# Editing an antibody Fv against a BrnT family toxin

The target is a BrnT family toxin: MLINSIIWLSDIIDKLEKKHAVTTNDVENIFKDLPVFHRIERGKVKGEHVYRALGRTDSGRYLVVFFIYKRTHEALVISARDMTEKEKKIYAKRK

The starting Fv, with heavy (HC) and light (LC) chains each numbered sequentially: VH: QVQLVQSGAEVKKPGASVKVSCKASGYTFTGYIINWMRQAPGQGLEWMGWIDPYFGDTTYADKFQGRVTFTLDTSISTAYMELSRLRSDDTAVYYCARSHGSRAILGFDKWGQGTLVTVSS VL: DVVMTQSPLSLPVTLGQPASISCRSSQSLLFGDNGNLLHWYLQKPGQSPQLLIYLADDRKWGVPDRFSGSGSGTDFTLKISRVEAEDVGVYYCMQSLQEPHTFGQGTKLEIK

Computed backbone of the complex, before any changes:
């Protein structure tokens, strides 16, 4: 999956820092280091879909990032948090 | 400063068509999906569909399929909704609203002021 | 279509008291492990709707912290900790998990 750039909204930046202690730099690290991408799909929706990226930061933190994949190949980040143990197993298996 | 400004109220007869405009300002028009809703007098809100200003593709709610058409003029940052074969139960306030994607995962963060369309004989 | 059901439909509240609005969906609004595609709007008298809460519990920038959303799956609640005169209007929940996106019937909040 090609990601040209990341779109940041100020509400989302604030949410990530306050709720999850995740910075924009942490998320940008994830996209630089070949994350594992999965499409998240529920219901019948045309157009741009939500994906998750499983990856590790330079500091070794295991993150999951949720984003809308724009047809322009931009990632509009909507959430990010630490992986659960189940997600770490998925990441290890598919990495 | 993000604004969606809609065209003025319309009075129509049954069988006619109406075209409502929605002019965007204060943001990159092609970066957001435009959704259309309506609200009959004293009633709740009803989603009619969306148009993507970047790619020009559309989705219409099944109820309106065949009667509604969404169009764009990106040179003036404007979206249009045309509803044909009007009936009296099409009397409503019509709203445009933007979303950050077709799934509206962050909701509709900006709405136009609404356009009253009255259909009467 | 996902049916959204609000209660109560009319909510008279004494100024300064708490208010609570329920929204129930006919199916789960969970979107993977990431939250619920459920949003709350306020339509003040004579105005268009305005977004208050998205993803069930995230306040939009500039919305007072007396507004909070909660719930998961099929049951959601909007709370106002202390109702002010400016909170008068009709509150709508909306789901965006499936097309057509659908709204609740609305809850009209009035000051007693």
């Amino acid at each position: 999956m090609l990601i040209n750039s990341i779109i940041w909204l100020s509400d989302i930046i604030d949410k990530l820092e306050k709720k999850h202690a995740v910075t924009t730099n942490d998320v940008e690290n994830i996209f630089k280091d070949l994350p594992v991408f999965h499409r998240i799909e529920r219901g019948k929706v045309k157009g741009e879909h939500v994906y998750r990226a499983l990856g590790r930061t330079d500091s070794g933190r295991y993150l999951v990032v949720f984003f809308i994949y724009k047809r322009t190949h931009e990632a509009l980040v909507i959430s990010a948090r630490d992986m659960t143990e189940k997600e770490k197993k998925i990441y290890a298996k598919r990495k | 400063q993000v604004q969606l400004v809609q065209s003025g109220a319309e009075v129509k007869k049954p069988g006619a068509s109406v075209k409502v405009s929605c002019k965007a300002s204060g943001y990159t028009f092609t970066g957001y999906i435009i959704n259309w809703m309506r609200q009959a007098p004293g009633q709740g809100l009803e989603w009619m569909g969306w148009i993507d200003p970047y790619f020009g593709d559309t989705t219409y709610a099944d109820k309106f399929q065949g009667r509604v058409t969404f169009t764009l003029d990106t040179s003036i940052s404007t979206a249009y909704m045309e509803l044909s074969r009007l009936r009296s139960d099409d009397t409503a306030v019509y709203y445009c609203a933007r979303s950050h994607g077709s799934r509206a995962i962050l909701g509709f963060d900006k709405w136009g002021q609404g356009t009253l369309v009255t259909v009467s004989s | 279509d996902v049916v959204m059901t609000q209660s109560p439909l009319s909510l008279p509240v004494t100024l300064g008291q708490p208010a609570s609005i329920s929204c129930r969906s006919s199916q789960s609004l969970l979107f993977g492990d990431n939250g619920n595609l459920l949003h709350w709007y306020l339509q003040k008298p004579g105005q268009s709707p305005q977004l208050l809460i998205y993803l069930a519990d995230d306040r939009k920038w500039g919305v007072p912290d007396r507004f909070s959303g909660s719930g998961s799956g099929t049951d959601f609640t909007l709370k106002i900790s202390r109702v002010e005169a400016e909170d008068v209007g009709v509150y709508y929940c909306m789901q965006s998990l499936q097309e057509p996106h659908t709204f609740g019937q609305g809850t009209k909040l009035e000051i007693k």

Every structure and binding outcome here is a computed prediction, and nothing has been measured.

## HC CDR3 and the target loop around Lys46

Round 1. What happens when HC p.Ser102Gly removes a small polar side chain from CDR3?

Prediction: Modelled affinity is about the same, and the parent, meaning the best design so far, stays in place. HC Ser102 hydrogen-bonds to the backbone of target Lys46, whereas glycine only brushes target Val45 and Lys46. The backbone hydrogen bond between HC His100 and target Lys70 also disappears. Neither bond seems to be decisive in this design.

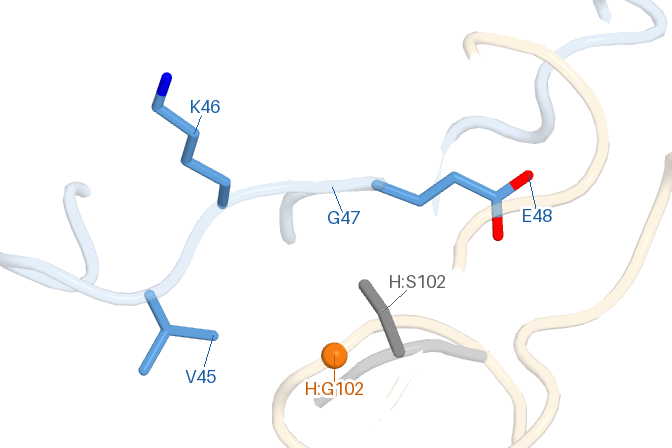
HC p.Ser102Gly near target Val45 and Lys46, with the old residue in gray, the new one in orange and the target's residues in blue. Here and below, any dashes link polar atoms that lie close in one sampled model; a bond that most other predictions lack is treated as absent in the text.

Round 2. How does the design respond when HC p.Arg103Leu makes the next position hydrophobic?

Prediction: Binding is expected to change little, so the parent is kept. HC Arg103 forms a salt bridge with target Glu41 and rests against target Val45. Leucine keeps the Val45 contact but cannot pair with a charge, and the bridge from LC Asp57 to target Lys19 goes too. Salt bridges often contribute less than their appearance suggests, because the charges give up contact with water to form them.

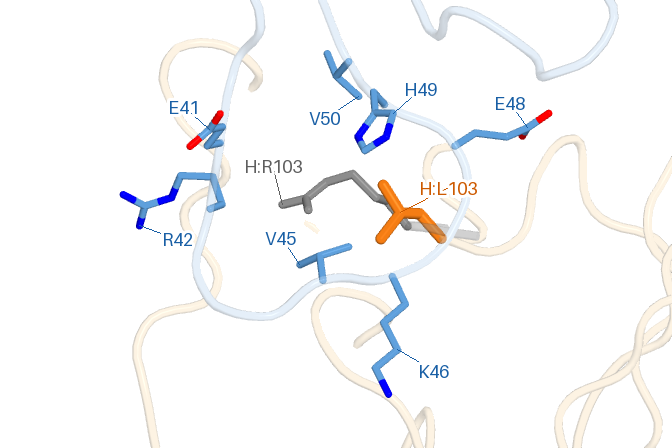
HC p.Arg103Leu with nearby target residues, including Glu41, Val45 and Lys46.

## The target strands bearing Phe66, Ile68 and Ile78

Round 3. What does an aromatic ring do in CDR1, introduced by LC p.Gly35Phe?

Prediction: The edit is predicted to strengthen binding greatly, and this variant becomes the parent. LC Gly35 has no lasting contact with the target, while phenylalanine reaches target Phe66, Ile78 and Ser79. These strand residues offer a largely nonpolar surface, and covering it with a ring probably explains the gain. The improvement comes despite the loss of the backbone hydrogen bond between HC His100 and target Lys70.

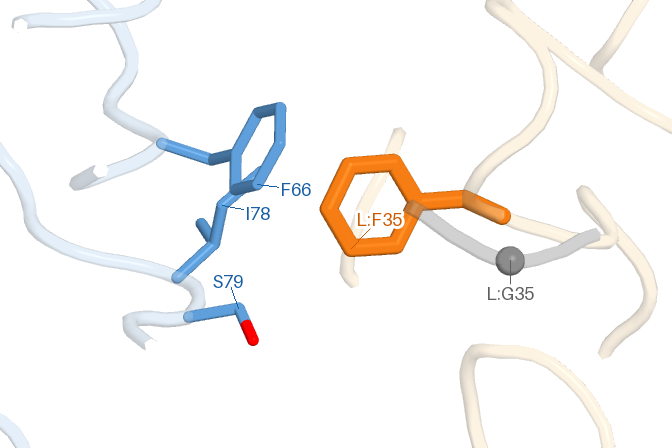
LC p.Gly35Phe beside target Phe66, Ile78 and Ser79.

Round 4. What follows when HC p.Gly101Asn puts a short amide side chain into CDR3?

Prediction: Predicted affinity is higher, and the edit is carried forward. HC Gly101 merely grazes target Glu48 and Lys70. Asparagine settles against target Ile68, and HC His100 regains its backbone hydrogen bond to target Lys70. A side chain of modest size may fill a gap here, and replacing a flexible glycine may also steady the loop.

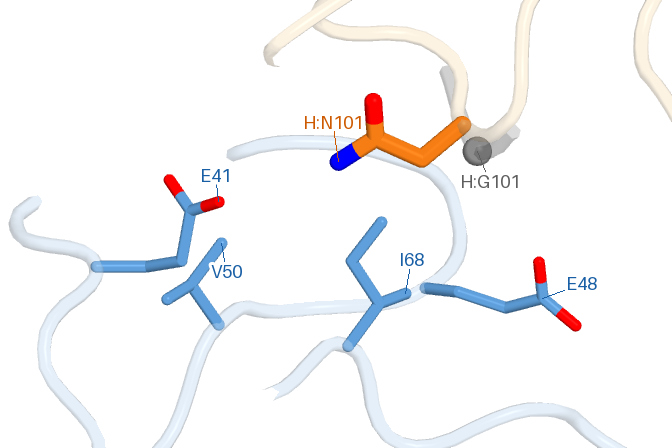
HC p.Gly101Asn among target Glu41, Glu48, Val50 and Ile68.

Round 5. How does a larger hydrophobic residue fare further along CDR3, with HC p.Leu106Trp?

Prediction: This change is predicted to weaken binding sharply, and the parent keeps its leucine. HC Leu106 lies against target Ile78, while tryptophan spreads across target Leu9, Ile12, Leu76, Val77 and Ile78.

The wider footprint comes with changes elsewhere. HC Gly31 loses its backbone hydrogen bond to target Lys70, HC Ile105 leaves target Val50, and HC Tyr54 shifts from target Arg71 to Thr72. The bulky ring seems to fit only by disturbing how the rest of the heavy chain sits.

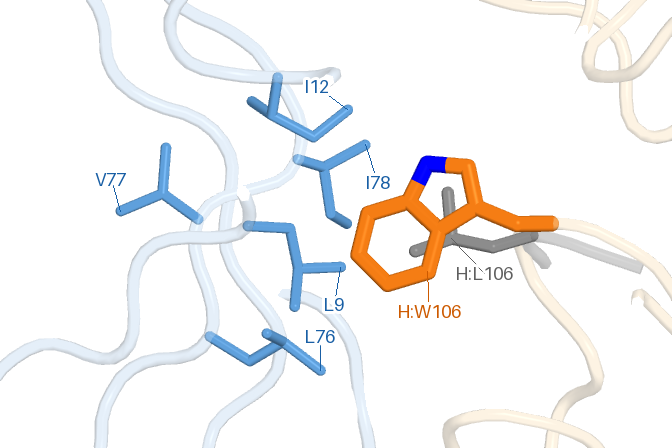
HC p.Leu106Trp with target Leu9, Ile12, Leu76, Val77 and Ile78.

## LC CDR2 and the first half of HC CDR3

Round 6. What is the effect of exchanging an acid for its amide in CDR2, through LC p.Asp58Asn?

Prediction: Predicted affinity is lower than the parent's, so the edit is dropped. LC Asp58 sits against target Lys15 and forms salt bridges with Lys15 and Lys19, on the same face of a helix. Asparagine still touches Lys15 and hydrogen-bonds to it, but the bridges are gone. Since the side chains are nearly the same size, the negative charge is probably what matters.

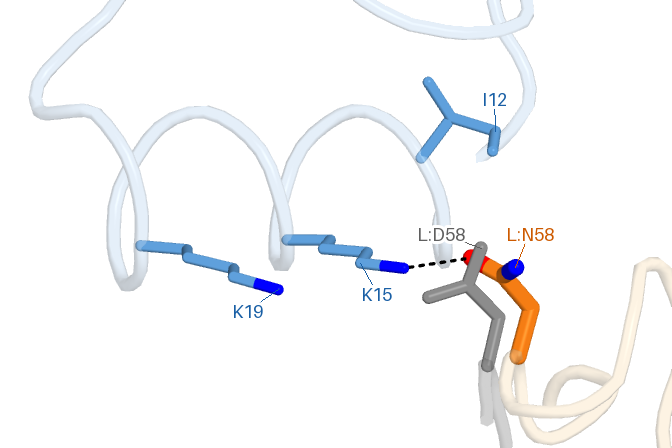
LC p.Asp58Asn alongside target Ile12, Lys15 and Lys19.

Round 7. What if HC p.Asn101Phe trades the CDR3 amide for an aromatic ring?

Prediction: The ring is expected to weaken binding, and asparagine stays. Phenylalanine keeps the contact with target Ile68 and adds Glu48, His49 and Val50. Meanwhile HC Ile105 loses its own contact with Val50, and LC Trp61 comes away from target Asp11. The ring may be taking space that a neighbor already uses. With glycine and phenylalanine both behind asparagine, this position appears to suit an intermediate size.

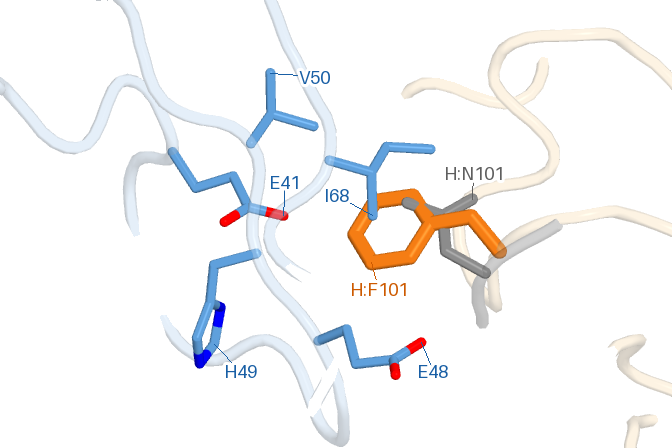
HC p.Asn101Phe near target Glu48, His49, Val50 and Ile68.

Round 8. How does HC p.His100Arg, which brings a long, positive side chain to CDR3, compare with the parent?

Prediction: Computed affinity is lower, and histidine is retained. HC His100 touches target Leu9 and Leu76 and makes a backbone hydrogen bond to target Lys70. Arginine preserves that bond and the Leu76 contact but lets go of Leu9. A compact ring plausibly suits these leucines better than a flexible, charged chain does.

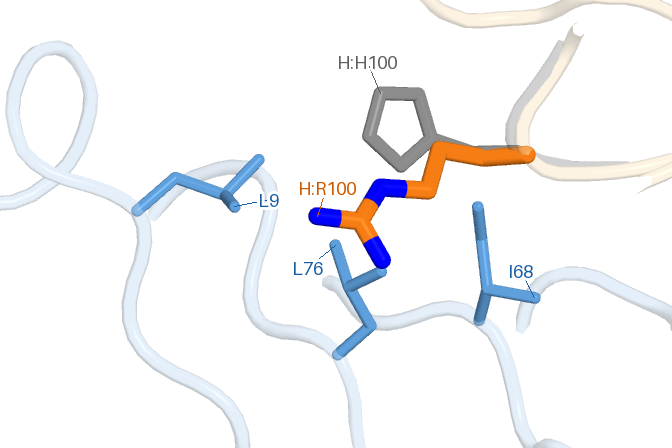
HC p.His100Arg beside target Leu9, Ile68 and Leu76.

Round 9. What comes of replacing a large CDR2 aromatic with an acid, in LC p.Trp61Glu?

Prediction: Modelled binding holds roughly level, and the parent is unchanged. LC Trp61 lies along Ser10, Asp11 and Asp14 of the target helix. Glutamate instead hydrogen-bonds to Ser10 and makes a backbone hydrogen bond with Asp11, while bringing its negative charge close to that same aspartate. The new bonds may offset the repulsion and the lost packing.

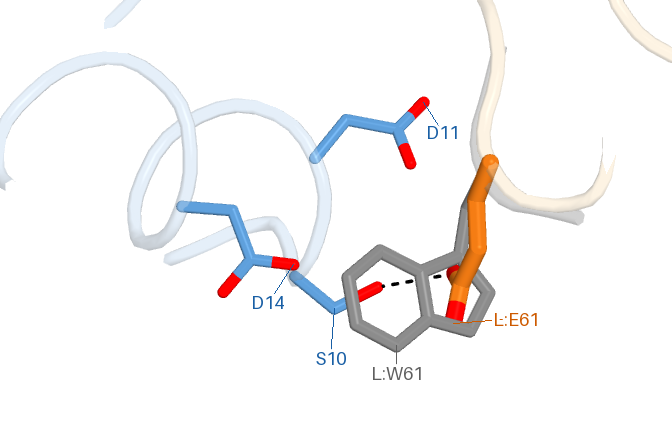
LC p.Trp61Glu next to target Ser10, Asp11 and Asp14.

## Heavy-chain contacts at target Arg71 and Ile78

Round 10. What happens when HC p.Phe55Asn makes a CDR2 position smaller and polar?

Prediction: Asparagine is predicted to strengthen binding, and it joins the parent. HC Phe55 leans on target Arg71, which asparagine scarcely reaches, so the contacts do not explain the gain. One possibility is that a small polar residue is easier to accommodate beside this charged loop residue.

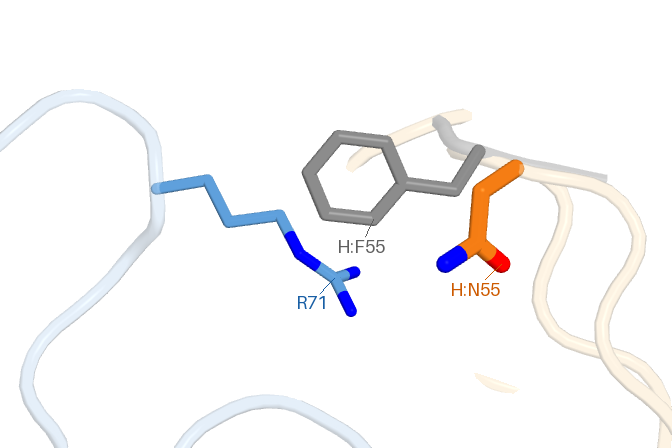
HC p.Phe55Asn with target Arg71.

Round 11. How does the interface take a positive charge in CDR3 from HC p.Leu106Lys?

Prediction: Predicted affinity is far lower, and leucine remains. Lysine gives up leucine's contact with target Ile78, touching target Leu9 and forming a salt bridge with target Asp11 instead. That bridge probably cannot repay the cost of placing a charge in mostly hydrophobic surroundings. Taken with the tryptophan result, this suggests that HC position 106 needs both nonpolar character and moderate size.

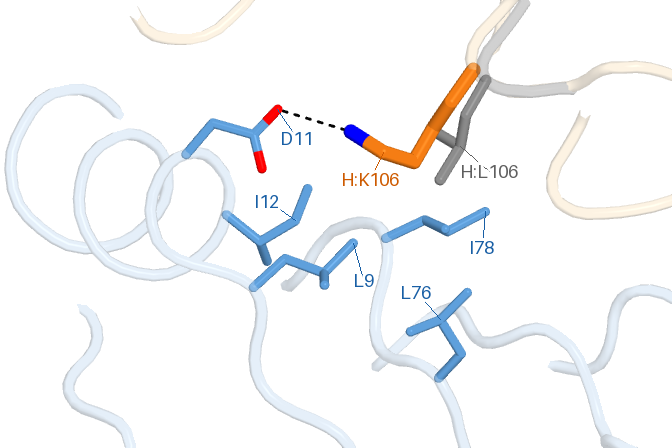
HC p.Leu106Lys among target Leu9, Asp11, Ile12, Leu76 and Ile78.

## The light chain at the target helix and near Ile40

Round 12. What does swapping one CDR2 aromatic for another do, as in LC p.Trp61Tyr?

Prediction: There is no appreciable shift in computed affinity, so tryptophan stays. In the current parent, LC Trp61 rests on target Ser10 and Asp11, and tyrosine does the same. Glutamate is tolerated too, so this position seems open to quite different chemistries.

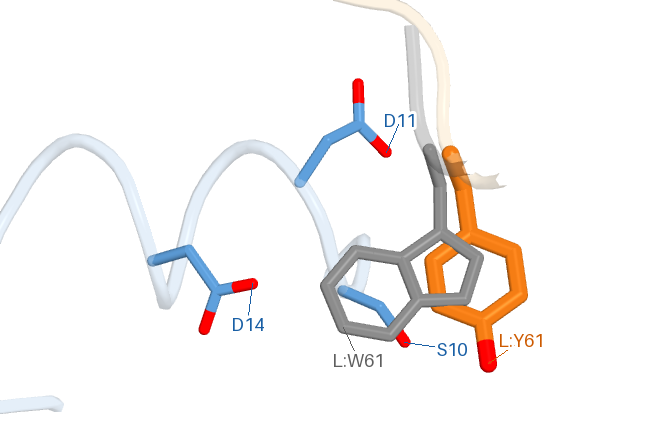
LC p.Trp61Tyr alongside target Ser10, Asp11 and Asp14.

Round 13. What is the result of taking a negative charge out of CDR2 with LC p.Asp57Ser?

Prediction: The variant is expected to bind about as well as the parent, which is kept. LC Asp57 forms a salt bridge with target Lys19, while serine makes only glancing contact. Neighboring acids can evidently differ in importance. LC Asp58 also pairs with Lys19, which may make the bridge from Asp57 dispensable.

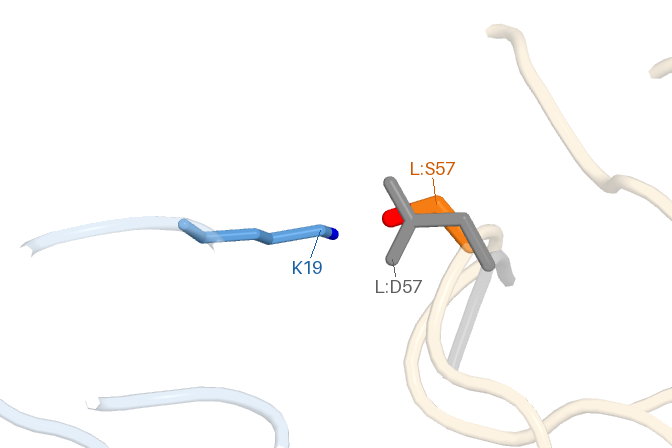
LC p.Asp57Ser near target Lys19.

Round 14. How does the framework edit LC p.Tyr54Val, just before CDR2, play out?

Prediction: Modelled affinity is essentially unchanged, and the edit is not carried forward. LC Tyr54 hydrogen-bonds to target Asp11 and lies against Asp11 and Ile12. Valine has no persistent contact with the target, and HC Leu106 also loses touch with target Ile78.

The contacts do not explain why these losses cost so little. They do suggest that the penalties at HC position 106 owe more to the incoming side chains than to any one lost contact.

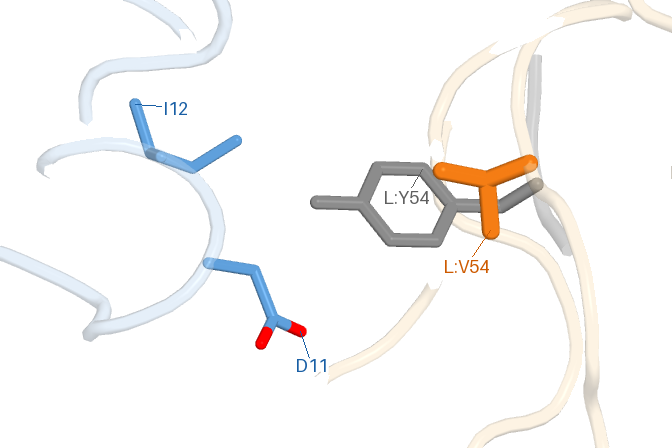
LC p.Tyr54Val beside target Asp11 and Ile12.

Round 15. What happens when LC p.Gly32Tyr gives a CDR1 glycine position an aromatic side chain?

Prediction: Binding is predicted to stay much the same, and the parent stands. LC Gly32 only skims target Ile40. Tyrosine lies against target Ile40, Arg52 and Phe66 and hydrogen-bonds to Arg52. Why these additions bring no clear benefit is not evident from the contacts, but the contrast with LC Phe35 shows how much a ring's value depends on its location.

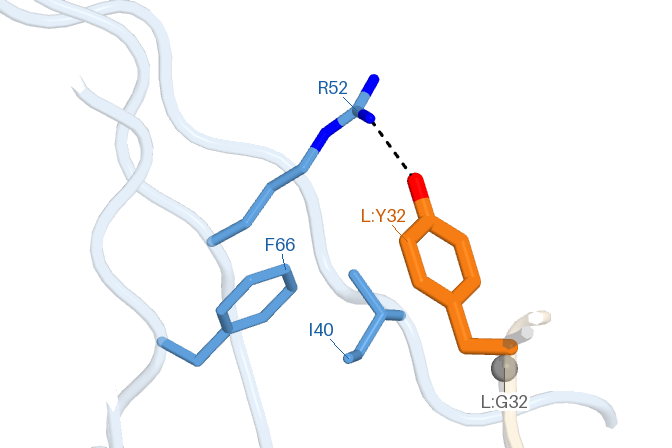
LC p.Gly32Tyr with target Ile40, Arg52 and Phe66.

## The whole interface

The best design overall combines LC p.Gly35Phe, HC p.Gly101Asn and HC p.Phe55Asn. Its predicted affinity is far higher than that of the starting Fv, and its interface is modelled with confidence.

Its sequence is: VH: QVQLVQSGAEVKKPGASVKVSCKASGYTFTGYIINWMRQAPGQGLEWMGWIDPYNGDTTYADKFQGRVTFTLDTSISTAYMELSRLRSDDTAVYYCARSHNSRAILGFDKWGQGTLVTVSS VL: DVVMTQSPLSLPVTLGQPASISCRSSQSLLFGDNFNLLHWYLQKPGQSPQLLIYLADDRKWGVPDRFSGSGSGTDFTLKISRVEAEDVGVYYCMQSLQEPHTFGQGTKLEIK

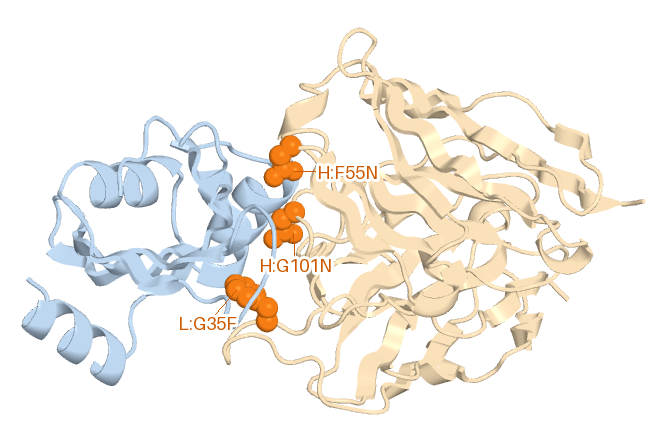
The final complex, with the target in pale blue, the binder in pale orange and the side chains that differ from the start as orange spheres.

Above all, the predictions favor a binder that covers the target's hydrophobic strand surface with side chains of fitting size. The largest gain comes from an aromatic ring at LC position 35, against target Phe66, Ile78 and Ser79. In HC CDR3, they favor a compact histidine at 100, a modest asparagine at 101 and a medium-sized, nonpolar leucine at 106. HC Ile105 and LC Phe31 also cover this surface, although no edit tests them.

Around that patch, the predictions favor an acid at LC position 58, facing target Lys15 and Lys19, and asparagine over phenylalanine at HC position 55, near target Arg71. HC positions 102 and 103 and LC positions 32, 54, 57 and 61 each tolerate the replacements tried individually.

The changes to avoid, according to the same predictions, are a bulky ring at HC position 101 or 106, a long, positive side chain at HC position 100 or 106, and loss of the charge at LC position 58. Extra contact alone is a poor guide on this target, especially when a new side chain gains it at its neighbors' expense.